Scientist: How does a small protein grip a surface where greasy side chains lie among long, charged ones that are comfortable in water? That is the problem on the ribosome-associated translation inhibitor RaiA from Actinomycetota, here possibly just one domain.

The target sequence is MEIVIHGRHADIKVDFKDHVIKQSTRLEKFGVKIALLDVEVTHRENKRQKKVEFQIDLTAKGAGTNLRSQAEGSDMNSCLDHAVKRLEEQLRRTADRRRFHRHREDSVLSAADVSKLKEI

The starting minibinder is HNNAPGYDRYTKADIVRVMRNFLRRWVAEYRRNGRLSPRKREDLEYLYDYYLILRRERVPGLEELRRQFRILRQ

The two are predicted to dock like this:
């Protein structure tokens, strides 16, 4: 897995980049191959409320997979942790669906094969 | 890395370097304090799982990571 980190109006410190790398290793345990993890950090300023907000978008690409997650908040590290967790949940579901579809297809094929033999 | 807005690409070799740097700091902390925080121990297990994947894929330069994990996962 390669990782690309983009900042949009955001000053991305080395410590945050290192945190991204560390947290992204959590995504590898589900058996869904990821060629590229795209991490986009957007800084938004709400001038009316005088709030600083961050948006983190994660995109996991590879092996016919394109999964995305998003999180927002005032703390960049917390936003990343939430976005990673949401992406983990999607990866787990994708792995379960692929495993479930494989078992169901195997069962259907076996049943279809038996049925065809009986029709001869 | 500079403080300007920008873009960085991390290859597997770059990820290995970052992991090695984290574990070097954690080994120093462990030797000083005799323990790691629960969060660092959780992160350590995720990093170890990834290290096993890298080893299976025969990624070069894992010798220091192996030593660091041996120290930290006692």
């Amino acid at each position: 897995m390669e990782i690309v980190i983009h900042g949009r109006h955001a000053d991305i410190k080395v410590d945050f980049k290192d945190h991204v790398i560390k947290q992204s290793t959590r995504l590898e345990k589900f058996g869904v191959k990821i060629a590229l993890l795209d991490v986009e950090v957007t800084h938004r300023e709400n001038k009316r409320q005088k709030k600083v907000e961050f948006q983190i978008d994660l995109t996991a690409k590879g092996a016919g997979t394109n999964l995305r997650s998003q999180a927002e908040g005032s703390d960049m590290n917390s936003c990343l942790d939430h976005a990673v967790k949401r992406l983990e949940e999607q990866l787990r579901r994708t792995a379960d669906r692929r495993r479930f579809h494989r078992h169901r297809e195997d069962s259907v094929l076996s049943a279809a094969d038996v049925s065809k033999l009986k029709e001869i | 890395h500079n403080n300007a807005p920008g873009y960085d690409r991390y290859t597997k070799a770059d990820i290995v370097r970052v992991m090695r740097n984290f574990l070097r700091r954690w080994v120093a902390e462990y030797r000083r304090n005799g323990r790691l925080s629960p969060r660092k121990r959780e992160d350590l297990e995720y990093l170890y799982d990834y290290y096993l994947i890298l080893r299976r894929e025969r990624v070069p330069g894992l010798e220091e990571l192996r030593r660091q994990f041996r120290i930290l996962r006692q």

Colleague: Every structure and binding outcome here is predicted rather than measured. The binder begins with a short strand paired against the target's Ile3 and Ile5, while its first two helices cover the target helix around Lys22. Each mutant is built on the best design so far, the incumbent, and compared with it.

Scientist: What happens with proline 5 to isoleucine and valine 18 to arginine in the binder?

Colleague: The predicted effect is strongly negative, with no reliable placement on the target. Binder Pro5 only grazes the target, but Val18 rests on target Asp18 and Ile21. A long, charged arginine may fit that spot poorly, though the two changes can't be separated.

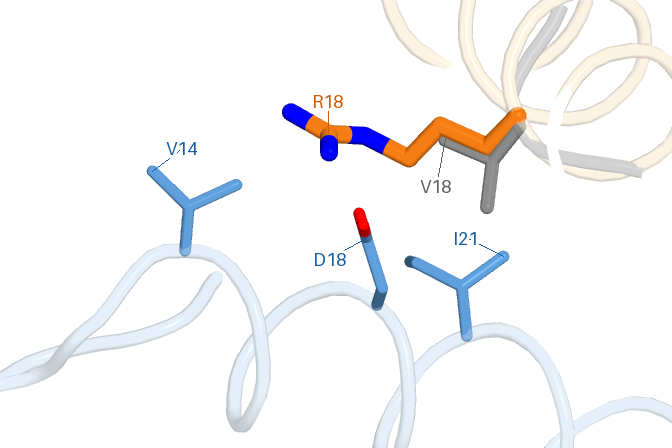
Valine 18 to arginine on the earlier pose, near target Val14, Asp18 and Ile21, with the old side chain gray, the new one orange and target residues blue. In every panel, a dashed line is a polar contact in that particular model; a bond that most other predictions lack is treated as absent in the text.

Scientist: And histidine 1 to phenylalanine with arginine 9 to phenylalanine?

Colleague: They are expected to reduce affinity sharply, and the binding mode becomes uncertain. Binder His1 has no lasting contact, whereas Arg9 forms a salt bridge with target Glu2 and lies against Val4. Phenylalanine cannot supply that charge, which may contribute.

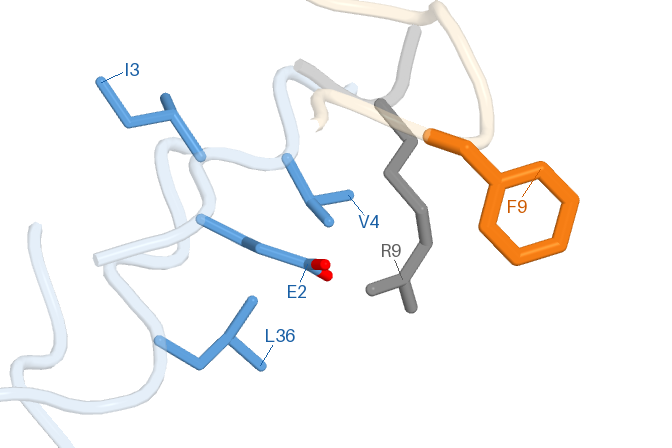
Arginine 9 to phenylalanine on the earlier pose, near target Glu2, Ile3, Val4 and Leu36.

Scientist: What about asparagine 2 to isoleucine, tyrosine 7 to phenylalanine and tyrosine 46 to phenylalanine?

Colleague: The predicted effect is large and negative, leaving no dependable complex. Binder Asn2 is free of the target, Tyr7 touches target Val4, and Tyr46 hydrogen-bonds to target Arg26 and Lys29. Losing that hydroxyl is one possible cause among the three changes.

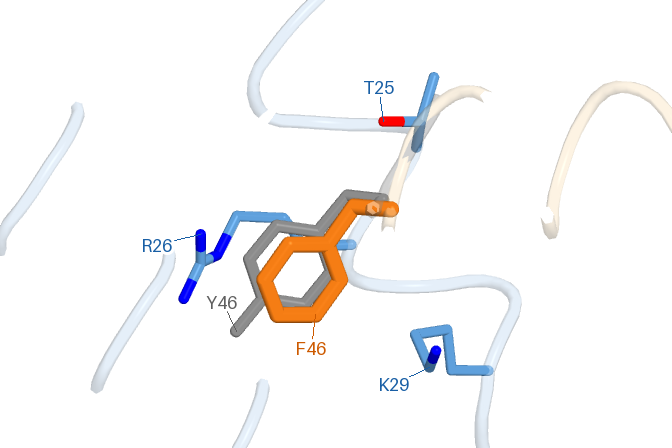
Tyrosine 46 to phenylalanine, near target Thr25, Arg26 and Lys29.

Scientist: How does tyrosine 48 to phenylalanine fare?

Colleague: Predicted affinity is essentially unchanged. Neither ring, on the binder's second helix, holds a steady contact with the target, so the incumbent stays.

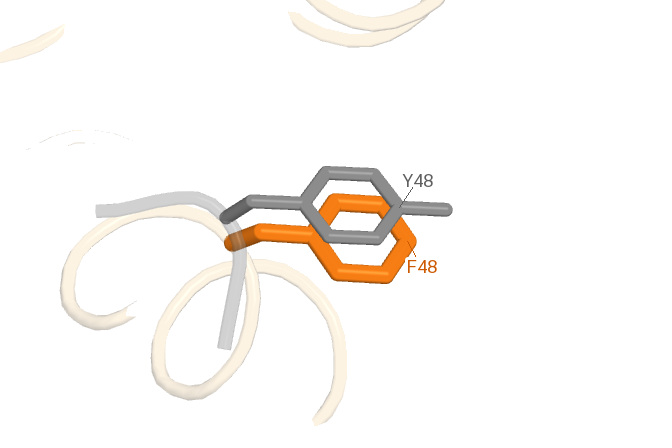
Tyrosine 48 to phenylalanine, with no target residue close enough to draw.

Scientist: And phenylalanine 22 to glutamate?

Colleague: That is expected to reduce affinity. Binder Phe22 lies against target Asp18 and Lys22. Glutamate gains a salt bridge to the lysine but loses Asp18. Binder Asp43 also loses its bridge to that lysine, Trp26 its packing on it, and Ile53 its contact with target Glu28. The new charge seems to displace an existing pairing while sacrificing a broad nonpolar surface.

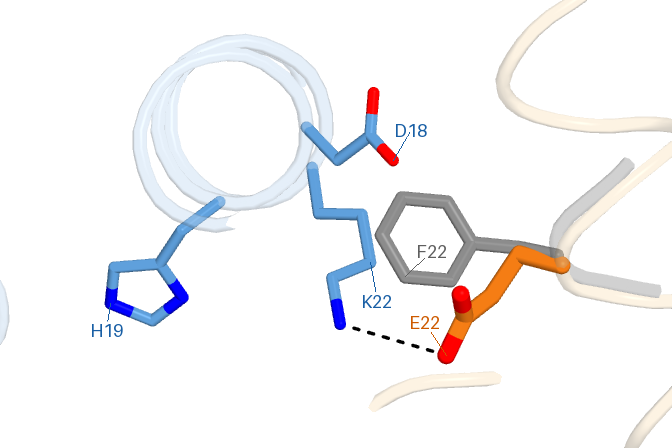
Phenylalanine 22 to glutamate, near target Asp18, His19 and Lys22.

Scientist: What does tyrosine 50 to leucine do?

Colleague: It is expected to reduce affinity greatly, and no convincing arrangement emerges. Binder Tyr50, on the second helix, covers target Thr25 and Glu28. Leucine is hydrophobic too, but presumably lacks the reach, flat face or polar tip this patch needs.

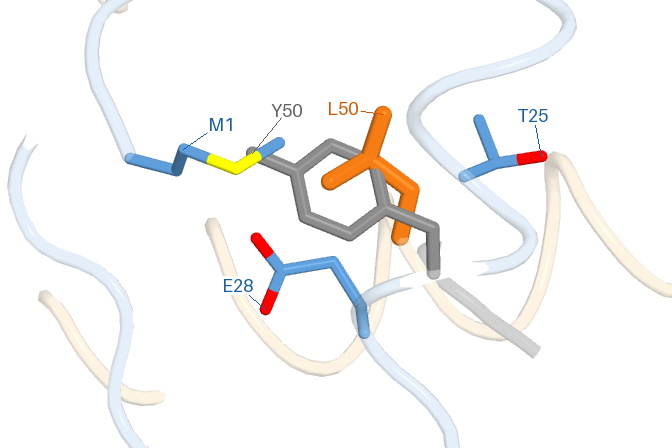
Tyrosine 50 to leucine, near target Met1, Thr25 and Glu28.

Scientist: Take aspartate 8 to tryptophan, arginine 9 to lysine and valine 18 to methionine.

Colleague: The predicted effect is heavily negative, with the binder's position unresolved. Tryptophan cannot replace binder Asp8's salt bridge to target Lys17. Lysine keeps the charge that faces target Glu2 but shortens its reach, and methionine puts a longer chain by target Ile21. Any of these could matter.

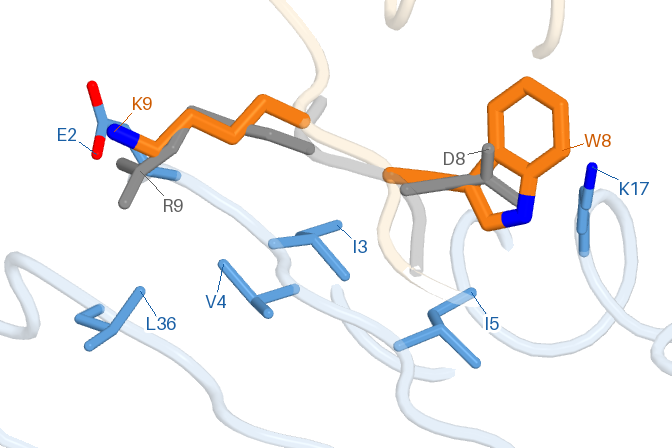
Aspartate 8 to tryptophan and arginine 9 to lysine, near target Glu2, Ile3, Val4, Ile5, Lys17 and Leu36.

Scientist: What about arginine 55 to lysine?

Colleague: It is expected to enhance affinity, and this mutant becomes the incumbent. Neither side chain, on the binder's second helix, steadily touches the target, so the contacts don't explain the gain.

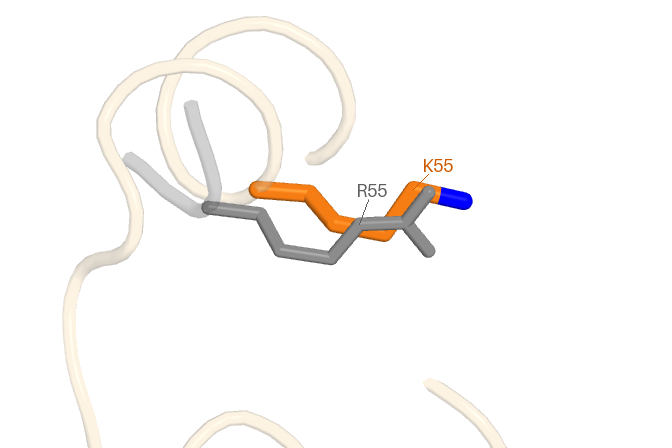
Arginine 55 to lysine, with no target residue close enough to draw.

Scientist: And tyrosine 50 to valine?

Colleague: The predicted effect is strongly negative, without a trustworthy fit. Valine is shorter than leucine and less suited to a helix. Both results suggest that a small aliphatic group cannot replace tyrosine over target Thr25 and Glu28.

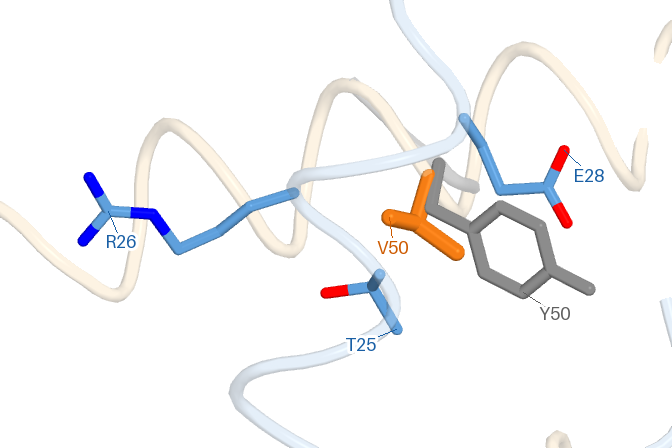
Tyrosine 50 to valine on the earlier pose, near target Thr25, Arg26 and Glu28.

Scientist: How about isoleucine 15 to tryptophan with phenylalanine 22 to aspartate?

Colleague: Together they are expected to reduce affinity severely, and the docking becomes doubtful. Binder Ile15 nestles against target Ile3 and Ile21, where tryptophan may be too bulky. Aspartate, like glutamate earlier, replaces the ring over target Asp18 and Lys22 with an acid. Their shares of the loss are unknown.

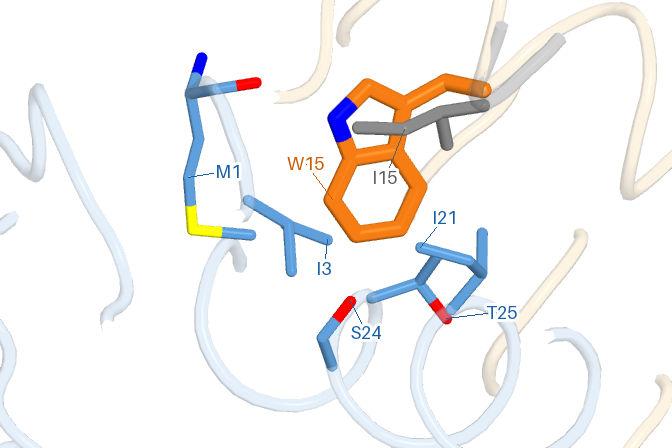
Isoleucine 15 to tryptophan on the earlier pose, near target Met1, Ile3, Ile21, Ser24 and Thr25.

Scientist: What of tyrosine 10 to valine, aspartate 43 to tyrosine and leucine 47 to glutamine?

Colleague: The predicted effect is very negative, and the binder shifts. Its Val10 keeps the strand pairing and nonpolar contacts, adding target Lys17. Tyr43 gives up target Lys22 and Gln23 for packing on Arg26, while Gln47 hydrogen-bonds to target Thr25 but leaves Lys22. Binder Ile15, Phe22 and Trp26 also lose packing. New salt bridges to target Lys17 and Asp18 apparently don't compensate.

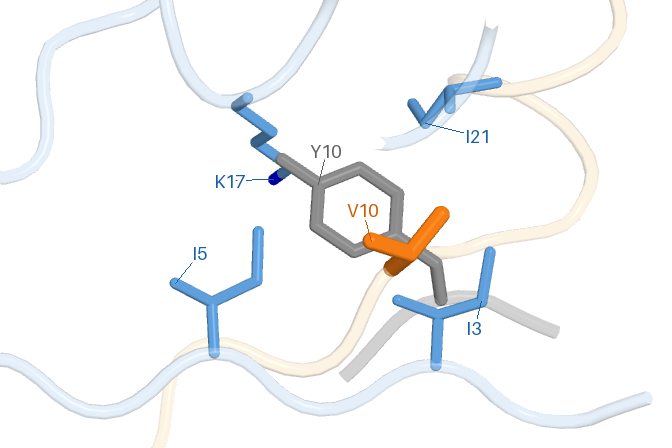
Tyrosine 10 to valine, near target Ile3, Ile5, Lys17 and Ile21.

Scientist: And leucine 47 to phenylalanine, arginine 66 to lysine and arginine 73 to tyrosine?

Colleague: This mutant is expected to enhance affinity and takes over as incumbent. Binder Phe47 keeps leucine's contacts with target Lys22 and Thr25. On the third helix, positions previously out of contact now engage, Lys66 with target Ile120 and Tyr73 with Leu117. Binder Glu45 gains a salt bridge to target Lys116, and Tyr48 settles against Lys116 and Ile120. Recruiting the target's C-terminal end plausibly helps, though no single change can take the credit.

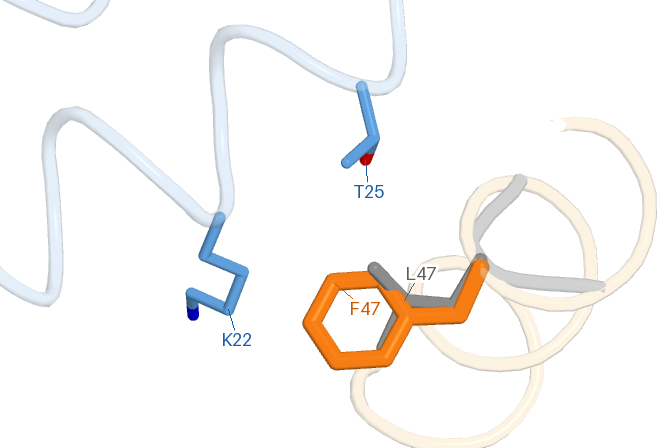
Leucine 47 to phenylalanine, with the old binder laid onto the new pose, near target Lys22 and Thr25.

Scientist: What about lysine 12 to leucine with tyrosine 48 to phenylalanine?

Colleague: The predicted effect is positive, and both carry forward. Binder position 12 only brushes target Met1, and now Glu2 as well. Phe48 keeps target Lys116 and Ile120 and adds Glu119. That change was neutral when the ring had no partner, so a less polar ring may suit its new surroundings, but Leu12 could also be responsible.

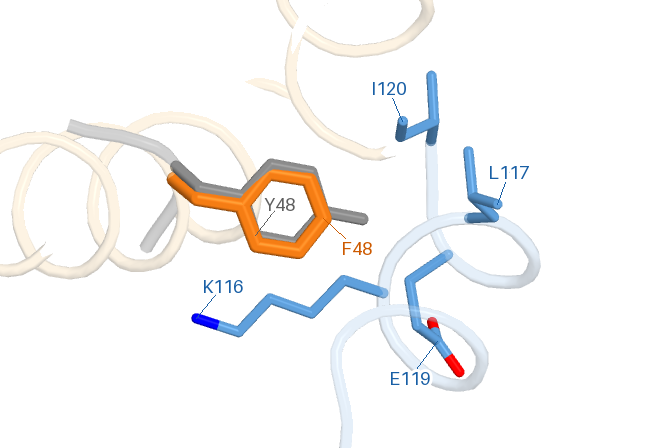
Tyrosine 48 to phenylalanine, near target Lys116, Leu117, Glu119 and Ile120.

Scientist: Then aspartate 8 to glycine, phenylalanine 47 to leucine and lysine 55 to arginine?

Colleague: They are expected to reduce affinity substantially. Binder Gly8 keeps the backbone hydrogen bond to target Ile5 but loses the packing and salt bridge with Lys17. Leu47 retains only target Thr25. Binder Lys55 by now hydrogen-bonds to the backbone of target Glu119, whereas arginine merely skims Ile120. Each loss may contribute.

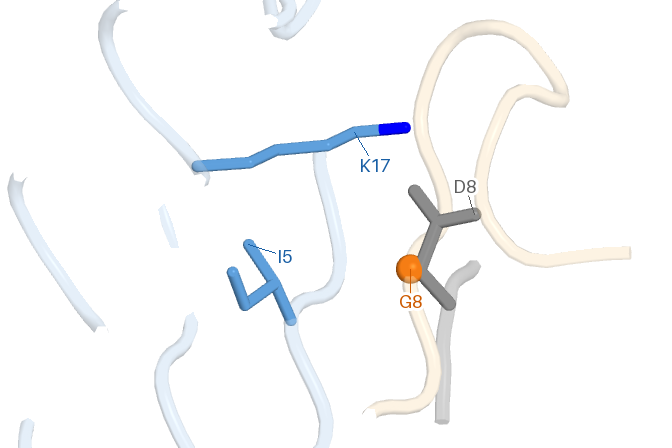
Aspartate 8 to glycine, near target Ile5 and Lys17.

Scientist: How do aspartate 8 to phenylalanine, leucine 52 to tyrosine and isoleucine 53 to asparagine fare?

Colleague: The predicted effect is sharply negative, with no settled binding mode. The charge facing target Lys17 disappears again. Binder Leu52, against target Glu119, becomes bulkier, and Ile53, against target Glu28, becomes polar. Asp8 looks valuable, but it is never changed alone.

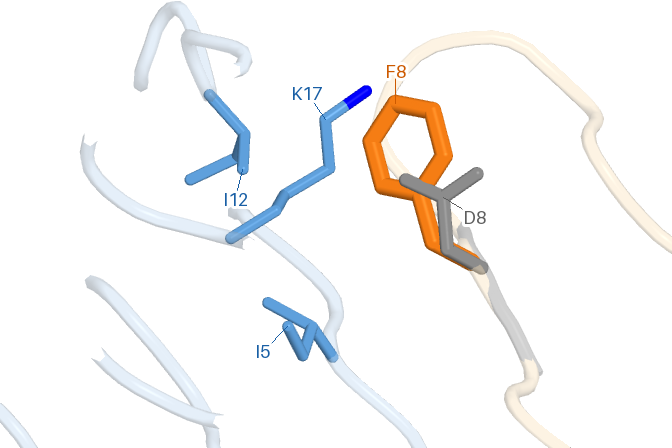
Aspartate 8 to phenylalanine, near target Ile5, Ile12 and Lys17.

Scientist: And alanine 4 to threonine with tryptophan 26 to phenylalanine?

Colleague: That pair is expected to reduce affinity greatly. Binder position 4, in a loop, has no steady contact either way. Trp26 leans on target Lys22, and the smaller ring loses that contact. This is the likelier cause, though threonine's part is untested.

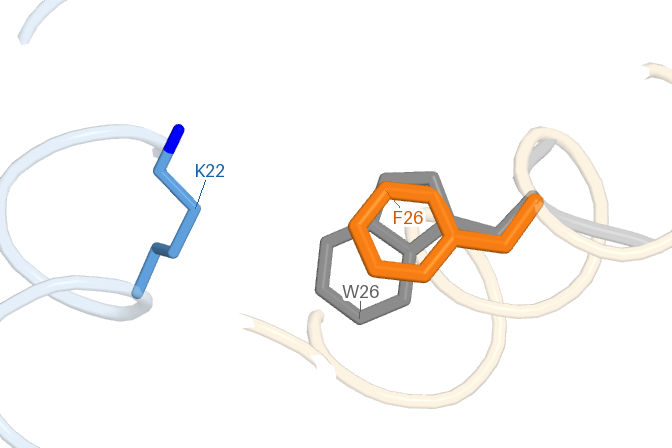
Tryptophan 26 to phenylalanine, near target Lys22.

Scientist: What does arginine 70 to lysine do?

Colleague: The predicted effect is neutral, and the incumbent stays. Both side chains lie against target Ile120 from the binder's third helix, probably through their similar hydrocarbon stems.

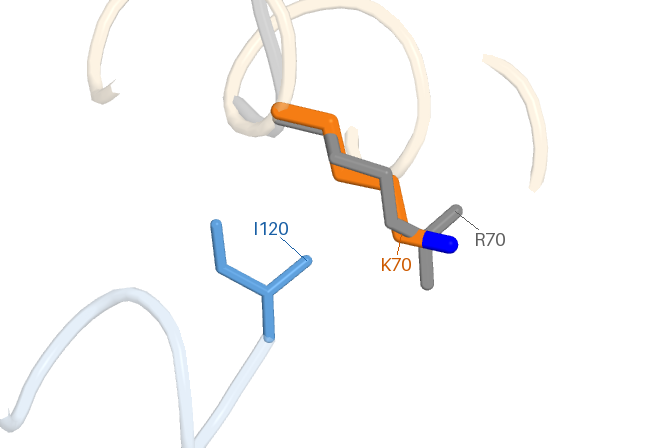
Arginine 70 to lysine, near target Ile120.

Scientist: Which design comes out best?

Colleague: The one carrying Leu12, Phe47, Phe48, Lys55, Lys66 and Tyr73. Its interface is confidently modelled, and it is expected to bind far better than the start.

Its sequence is HNNAPGYDRYTLADIVRVMRNFLRRWVAEYRRNGRLSPRKREDLEYFFDYYLILKRERVPGLEELKRQFRILYQ

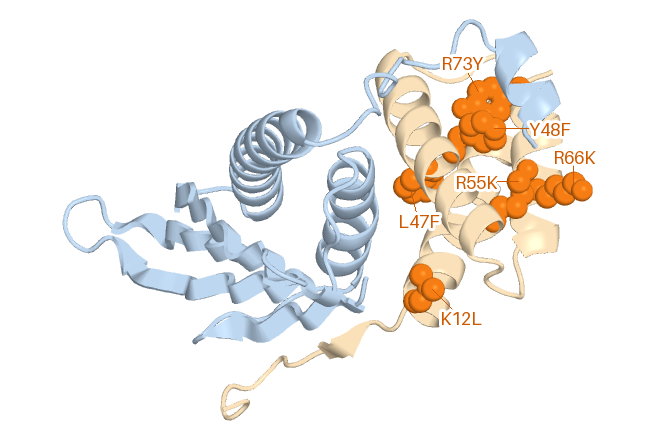
The final complex, with the target pale blue, the binder pale orange and side chains that differ from the start as orange spheres.

Scientist: So what does this target want from a binder?

Colleague: The predictions favor a paired strand, with binder Asp8 and Arg9 meeting target Lys17 and Glu2, and Tyr10, Ile15 and Val18 covering target Ile21. Around target Lys22, they favor the binder's aromatic Phe22, Trp26 and Phe47, with Asp43 supplying the charge. Farther along that helix, they favor tyrosines at binder positions 46 and 50. At the target's C-terminal end, they favor binder Phe48 and Tyr73 for packing and Lys55 for a backbone hydrogen bond.

The clearest things to avoid are an acid at binder position 22 and a smaller aliphatic residue at 50. Removing the strand's charges, enlarging Ile15 or Val18, and shrinking Trp26 also look unfavorable, though that evidence comes from combined changes.